Scientist: Which surface of the target, a bacterial HTH IS408-type domain-containing protein, does this antibody Fv cover?

The target sequence is MAQERLSMRKIRELLRLKFDLELSDRKIAASLQIARSSVQECLGRVQAAGIVWPLPPTLDDAQLEQRLYPRKPLAIEISMA

The starting design is VH: QVQLVQSGAEVKKPGSSVKVSCKASGGSINDIVLSWVRQAPGQGLEWMGWISPKNGKTNYAQKFQGRVIITADESSNTAYMELNSLKSEDTAVYYCAKLYPEPSPNPEGPNGQIMSIWGQGTMVTVSS VL: DIVLTQTPLSLPVSLGDQASISCRSSQSLLHSDGQTYLHWYLQKPGQSPKLLIYKVSYRRSGVPDRFSGSGSGTDFTLKISRVEAEDLGVYFCSQGSLNSPPTFGAGTKLELK

Predicted structure:
């Protein structure tokens, strides 16, 4: 079964369950009805992005998504710069 | 939420040892970092050490180095603090406490020492 | 080790008063990562300590907004805007990081006049 990207609403709820309520990864997965591996992947992306808790109030969904799922620049565009 | 339940009060003689248990429920002990803190009667709080059961790492306060052993048993979901060569000055309430989760944990140990959830405490009395 | 000095050690209040508790550290708590690891706990009579505020000013989930923390460097303050009976007890400041073993202030007892 292909693993869907979590919505920003689910990601924010995941982070709240993890950091405000301090739930285990297993309980987070059960609450959101996702695989435990999806919880762990999301938390791994948070770590790689250097995100702190609490989230800055100015960090909107577009900015959060860009931090967690950064786009790779096209190689041709980089080499022509 | 994780809950921490500690073993019952103990009365010990000088020179003996005590082993206090801290059982976790509502989550795996391997997914948390546990700290041990004591409080002598009418006094403040004193940190003793932490354990990260997932990787087996421990860190002990220098005052207790050589006298304290902090362990964890995943199968019973329980951490232990053993304090050896007890003295009357070791009379205190002993707490285990779970550290607040960190979004970017350091492999060497916790970046912050934020004790978010505490056990109920275990009174240890050392008297002749 | 870093020494935390709390003042006052005893703070008698009436319900509804504003209360202010100071915590001063023997050296700056600003770390190279830009974070300040200074925390506040409340220990009610007969209970274990409970985390109120972490990293100077962040309230733990479920802590009423009448509690606020502020400060930087070596000087920190916990304020209670309107004291309620459930706020009585001993308040401890604490510091600790990967390279700084945790230490605690001696406590401030908030009690009725």
């Amino acid at each position: 079964m292909a693993q869907e990207r979590l919505s920003m609403r689910k990601i924010r709820e995941l982070l709240r369950l993890k950091f405000d309520l301090e739930l285990s990864d297993r309980k987070i997965a059960a609450s959101l009805q996702i695989a435990r591996s999806s919880v762990q992947e999301c938390l791994g992306r948070v770590q790689a992005a250097g995100i702190v808790w609490p989230l800055p109030p100015t960090l909107d969904d577009a900015q959060l998504e860009q931090r967690l799922y950064p786009r790779k620049p096209l190689a041709i565009e980089i080499s022509m710069a | 939420q994780v809950q921490l339940v500690q073993s019952g009060a103990e009365v010990k003689k000088p020179g003996s040892s005590v082993k206090v248990s801290c059982k976790a429920s509502g989550g795996s002990i391997n997914d948390i970092v546990l700290s041990w803190v004591r409080q002598a009667p009418g006094q403040g709080l004193e940190w003793m050490g932490w354990i990260s059961p997932k990787n087996g790492k421990t860190n002990y306060a220098q005052k207790f180095q050589g006298r304290v052993i902090i362990t964890a048993d995943e199968s019973s979901n329980t951490a232990y603090m053993e304090l050896n060569s007890l003295k009357s000055e070791d009379t205190a309430v002993y707490y285990c406490a779970k550290l607040y989760p960190e979004p970017s944990p350091n492999p060497e140990g916790p970046n912050g020492q934020i004790m978010s959830i505490w056990g109920q405490g275990t009174m240890v009395t050392v008297s002749s | 080790d870093i020494v935390l000095t709390q003042t006052p050690l005893s703070l008698p209040v009436s319900l509804g008063d504003q209360a202010s508790i100071s915590c001063r550290s023997s050296q700056s708590l600003l770390h190279s990562d830009g974070q300040t690891y200074l925390h506040w706990y409340l220990q009610k009579p007969g209970q274990s300590p409970k985390l109120l505020i972490y990293k100077v000013s962040y309230r733990r989930s479920g802590v009423p907004d009448r509690f606020s923390g502020s400060g930087s460097g070596t000087d920190f303050t916990l304020k209670i805007s309107r004291v309620e009976a459930e706020d009585l007890g001993v308040y401890f400041c604490s510091q600790g990081s990967l390279n700084s073993p945790p230490t605690f202030g001696a406590g401030t007892k908030l009690e009725l006049k």

Colleague: It covers a patch of helix and loop, with Phe19, Asp20 and Glu22 on one side and Val52, Trp53 and Pro54 on the other. Numbering runs sequentially along each chain, and residues without a VH or VL label are the target's. The structures and binding effects, however plausible, are computed rather than measured.

Scientist: VH Glu102, in CDR-H3, only brushes Phe19. Does Glu102→Gln render the binder less effective in the model?

Colleague: No, about equally effective. Gln brushes Phe19 and Trp53, and nearby contacts are both gained and lost. The charge seems dispensable here. The starting design remains the parent, the best so far, on which each variant is built.

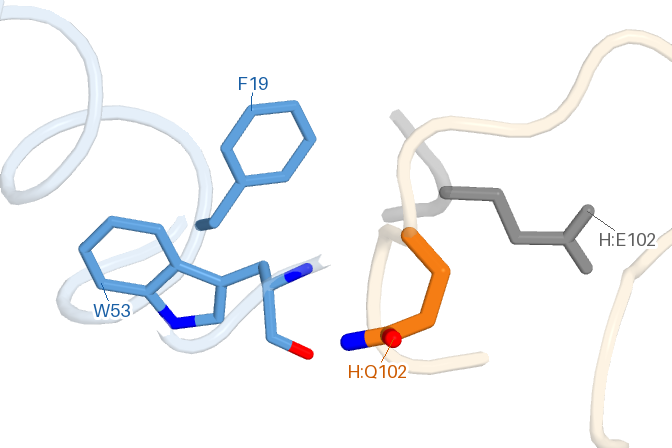
VH Glu102→Gln near Phe19 and Trp53, with the old side chain gray, the new one orange and target residues blue. Only one of the repeated predictions is pictured each time, with dashes for its possible hydrogen bonds; a bond that most other predictions lack is treated as absent in the text.

Scientist: VH Tyr100 hydrogen-bonds to the Phe19 backbone and rests against Phe19 and Glu22. How would predicted binding shift with Tyr100→Ala?

Colleague: It would probably strengthen. Ala merely grazes Glu22, and VH Asp31 loses its salt bridge to Arg36, but VL Tyr54 gains a hydrogen bond to Trp53. Removing the bulky ring may let the light chain settle more favorably. This variant becomes the parent.

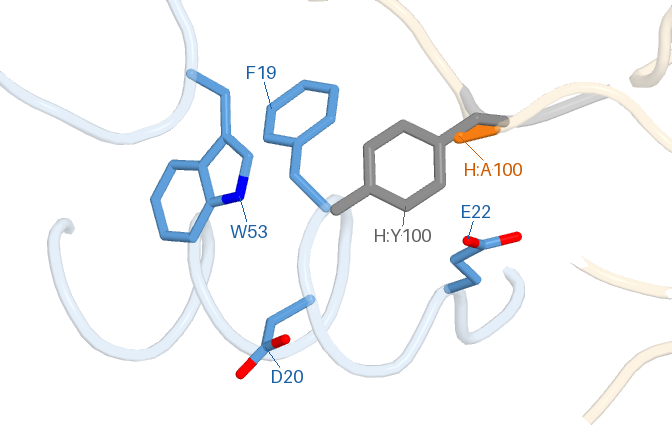
VH Tyr100→Ala with Phe19, Asp20, Glu22 and Trp53.

Scientist: In this parent, VL Arg60 of CDR-L2 has only faint contact with Asp20 and Glu22. Would Arg60→Lys be expected to raise or lower binding?

Colleague: Raise it, most likely. Lys forms a salt bridge with Glu22 and a hydrogen bond to the Asp20 backbone. Its compact charged tip may fit between those partners better than the broad guanidinium of Arg. Lys60 is carried forward.

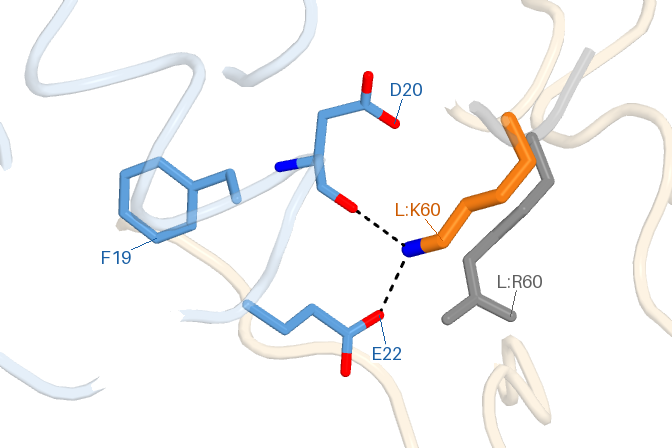
VL Arg60→Lys beside Phe19, Asp20 and Glu22.

Scientist: VH Pro103 sits against Phe19, Val52 and Trp53. With Pro103→Leu, is modelled binding tightened or loosened?

Colleague: Loosened, by the look of it. Leu keeps those partners and also reaches Val46, so extra hydrophobic contact isn't enough. Proline's compact ring may fit better or hold CDR-H3 in a useful shape. Pro stays.

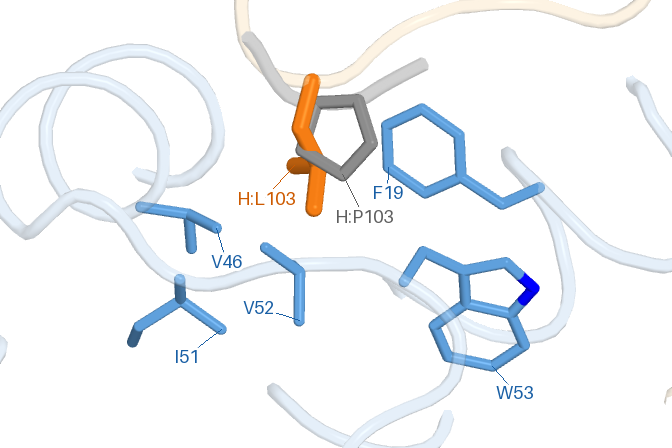
VH Pro103→Leu among Phe19, Val46, Val52 and Trp53.

Scientist: VH Pro101 lies against Phe19 and Glu22. Does Pro101→Ala reduce the predicted affinity?

Colleague: Yes, it reduces it. Ala still meets Phe19 but no longer Glu22. The ring probably supplies both contact surface and backbone rigidity, so the parent keeps it.

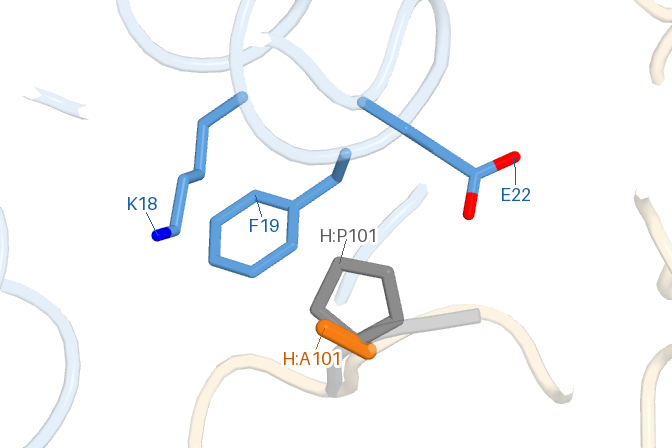
VH Pro101→Ala near Lys18, Phe19 and Glu22.

Scientist: VL Lys55, in CDR-L2, hydrogen-bonds to the Trp53 backbone. In the computational model, does Lys55→Val tighten or loosen the complex?

Colleague: It tightens the complex. Val nestles against Pro54, while in CDR-L1, VL Asp33 now meets Val52 and VL Gln35 hydrogen-bonds to the backbones of Trp53 and Pro54. A short nonpolar side chain seems to suit Pro54 and leave room for that loop to approach. This is the new parent.

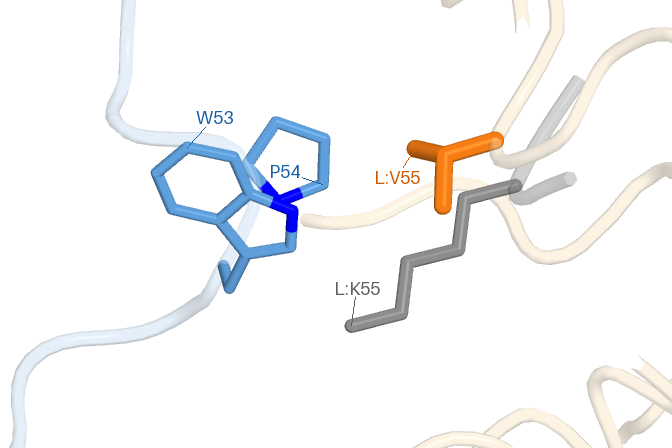
VL Lys55→Val beside Trp53 and Pro54.

Scientist: VL Tyr54, a framework residue, hydrogen-bonds to Asp20 and Trp53 and leans on Trp53 and Pro54. Does Tyr54→Phe make the binder less effective in the predictions?

Colleague: Yes, much less effective. Phe retains only the Pro54 contact, and a new salt bridge from VL Lys60 to Asp20 doesn't compensate. Since Phe lacks just the hydroxyl, that group probably ties the two sides of the patch to the binder. Tyr is retained.

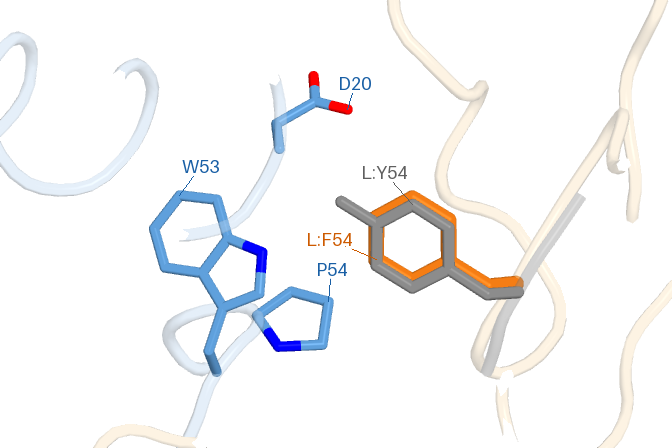
VL Tyr54→Phe with Asp20, Trp53 and Pro54.

Scientist: VL Lys60 still engages Glu22 and the Asp20 backbone. How would computed binding shift if this parent took on Lys60→Arg?

Colleague: It would likely weaken. Arg makes the Glu22 salt bridge but misses the backbone hydrogen bond. That agrees with the earlier comparison and suggests geometry matters as well as charge. Lys stays.

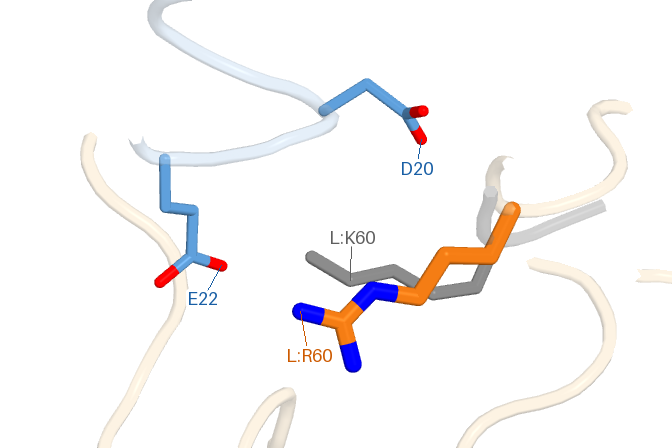
VL Lys60→Arg beside Asp20 and Glu22.

Scientist: Back at VH Pro103, with its contacts to Phe19, Val52 and Trp53, would Pro103→Arg be expected to raise or lower binding?

Colleague: Lower it, most likely, and by a lot. Arg lies along Trp53 and hydrogen-bonds to its backbone, but gives up Phe19 and Val52. VL Asp33 also loses Val52, and VL Gln35 its bond to Trp53. A long charged chain seems to disrupt this hydrophobic spot, and like Leu it lacks proline's rigidity. The parent is unchanged.

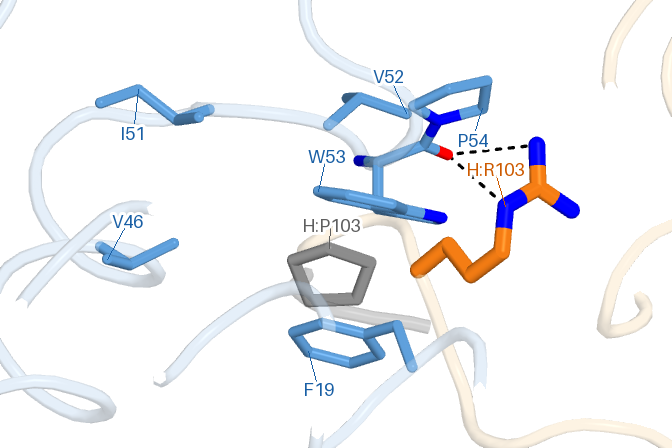
VH Pro103→Arg with Phe19, Val52, Trp53 and Pro54.

Scientist: VH Ser116, near the end of CDR-H3, hydrogen-bonds to Glu22. With Ser116→Asp, is predicted binding tightened or loosened?

Colleague: Greatly loosened, it appears. The model finds no reliable placement for this variant, so its contacts can't be read. A plausible cause is that Asp replaces a hydrogen-bond donor with a negative charge that repels Glu22. Ser is kept.

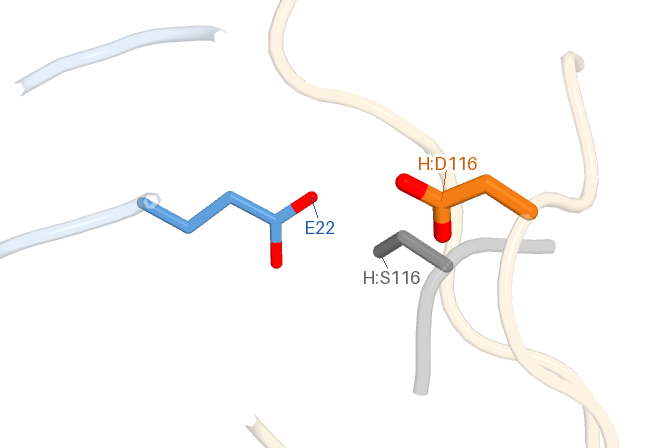
VH Ser116→Asp next to Glu22.

Scientist: VL Val55 rests on Pro54. Does Val55→Ile reduce the expected affinity?

Colleague: Yes, it does. Ile touches Pro54 too, but VL Asp33 loses its contact with Val52. Both Ile and the original Lys are longer than Val and may crowd CDR-L1. Val remains.

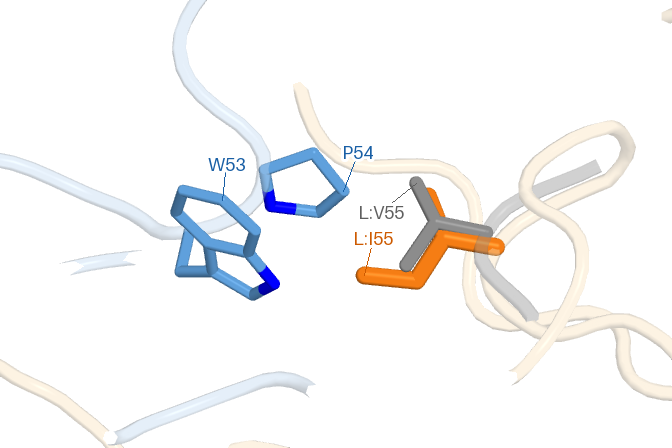
VL Val55→Ile beside Trp53 and Pro54.

Scientist: VH Ser104 hydrogen-bonds to the Gln47 backbone in the parent. In the model, does Ser104→Thr tighten or loosen the complex?

Colleague: Neither; the modelled binding is about the same. Thr bonds to the Ile51 backbone instead, apparently an even trade between two hydroxyl-bearing residues. The parent keeps Ser.

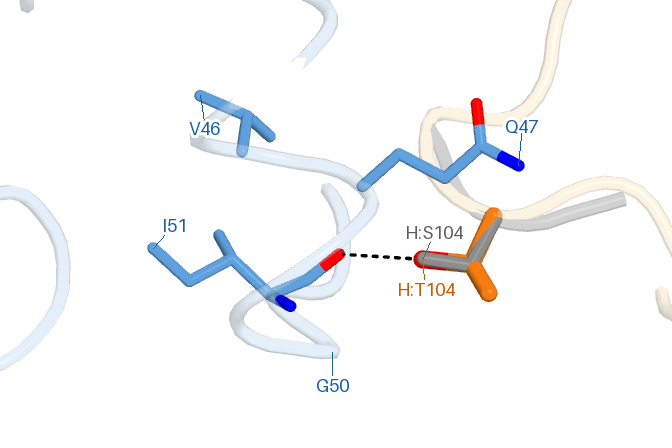
VH Ser104→Thr near Val46, Gln47, Gly50 and Ile51.

Scientist: Next door, VH Pro105 just skims Gln47. Does Pro105→Thr leave the binder less effective, as predicted?

Colleague: No, it is about as effective. Thr skims Gln47 in the same way. Unlike VH Pro101 and Pro103, this proline is peripheral, which may explain the tolerance. The substitution isn't carried forward.

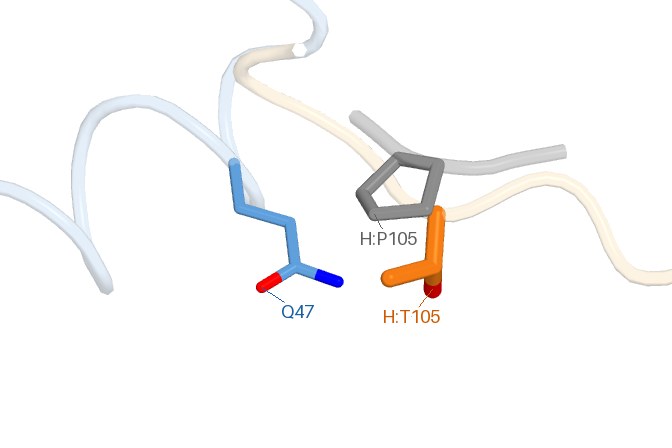
VH Pro105→Thr beside Gln47.

Scientist: VH Glu102 still makes only glancing contact with Phe19. How would modelled binding shift with Glu102→Ile?

Colleague: It would likely weaken sharply. Ile has the same glancing contact, and VH Pro103 even gains Val46, so the contacts don't explain the drop. Since Gln was tolerated in the starting design, perhaps the loop needs a flexible polar residue here rather than a β-branched hydrophobic one. Glu stays.

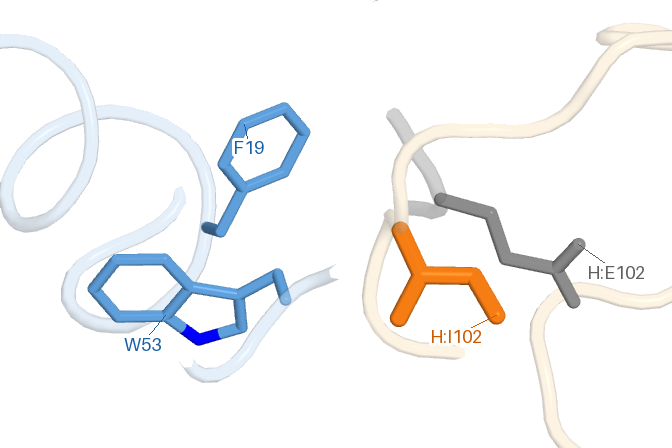
VH Glu102→Ile near Phe19 and Trp53.

Scientist: VL Gln35 touches Val52 and hydrogen-bonds to the backbones of Trp53 and Pro54. Would Gln35→Glu be expected to raise or lower binding?

Colleague: Lower it substantially, most likely. No dependable binding arrangement emerges, so the reason is an inference. The amide of Gln can donate hydrogen bonds to backbone carbonyls, whereas charged Glu cannot, despite its similar shape. Gln is retained.

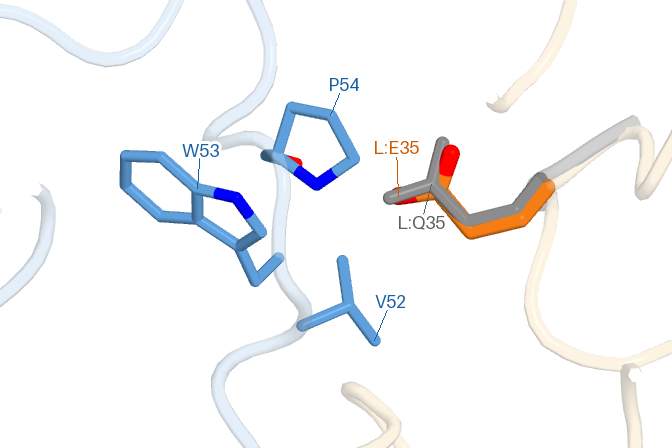
VL Gln35→Glu, laid onto the parent's pose, with Val52, Trp53 and Pro54.

Scientist: VH Ile117 sits at the fringe of Glu22, hardly in contact. With Ile117→Val, is computed binding tightened or loosened?

Colleague: Seemingly neither. Val has no consistent contact with the target, and Ile probably had little to lose. The parent stands.

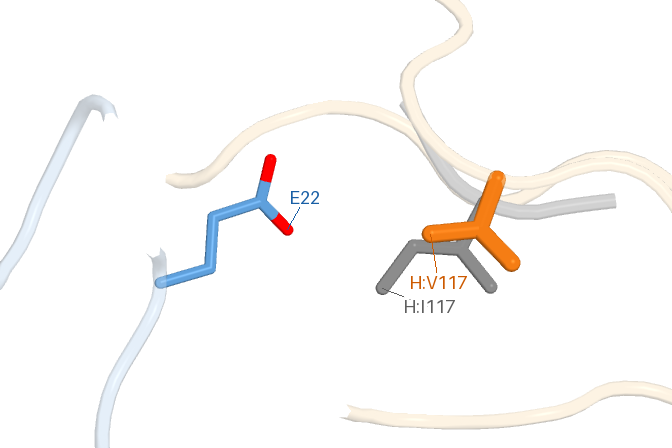
VH Ile117→Val near Glu22.

Scientist: Which design comes out best overall?

Colleague: The one combining VH Tyr100→Ala with VL Lys55→Val/Arg60→Lys. It is predicted to bind far better than the starting design, though confidence in its modelled interface is moderate.

Its sequence is VH: QVQLVQSGAEVKKPGSSVKVSCKASGGSINDIVLSWVRQAPGQGLEWMGWISPKNGKTNYAQKFQGRVIITADESSNTAYMELNSLKSEDTAVYYCAKLAPEPSPNPEGPNGQIMSIWGQGTMVTVSS VL: DIVLTQTPLSLPVSLGDQASISCRSSQSLLHSDGQTYLHWYLQKPGQSPKLLIYVVSYRKSGVPDRFSGSGSGTDFTLKISRVEAEDLGVYFCSQGSLNSPPTFGAGTKLELK

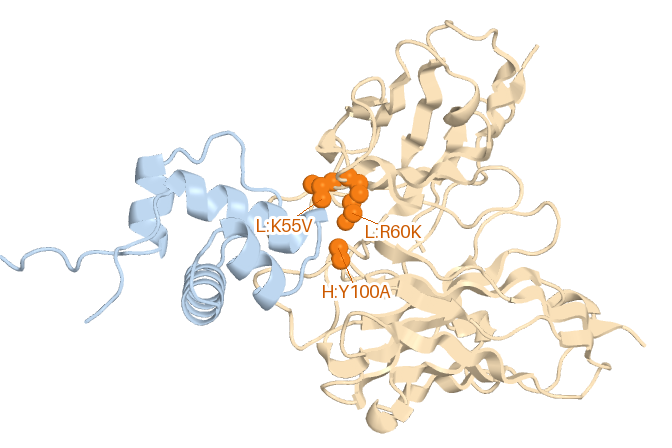
The whole final complex, with the target pale blue, the binder pale orange and side chains that differ from the start as orange spheres.

Scientist: So what does this target want from a binder?

Colleague: Around Asp20 and Glu22, the predictions favor hydrogen-bond donors and well-placed positive charge. VH Lys98 and VL Lys60 form salt bridges with Glu22, VH Ser116 offers it a hydroxyl, and VL Tyr54 links Asp20 with Trp53. Against Phe19, Val52 and Trp53 they favor compact, rigid packing from VH Pro101 and Pro103, with small Ala preferred to Tyr at VH 100. Along Trp53 and Pro54 they favor a short nonpolar Val at VL 55 and an amide at VL 35 to bond with the backbone.

Conservative changes at VH 104 and 117, or Thr at VH 105, make little predicted difference. The models argue against acids at VH 116 or VL 35, losing the VL Tyr54 hydroxyl, Arg at VL 60, Ile at VH 102, and longer side chains at VH 103 or VL 55, even when they add a contact.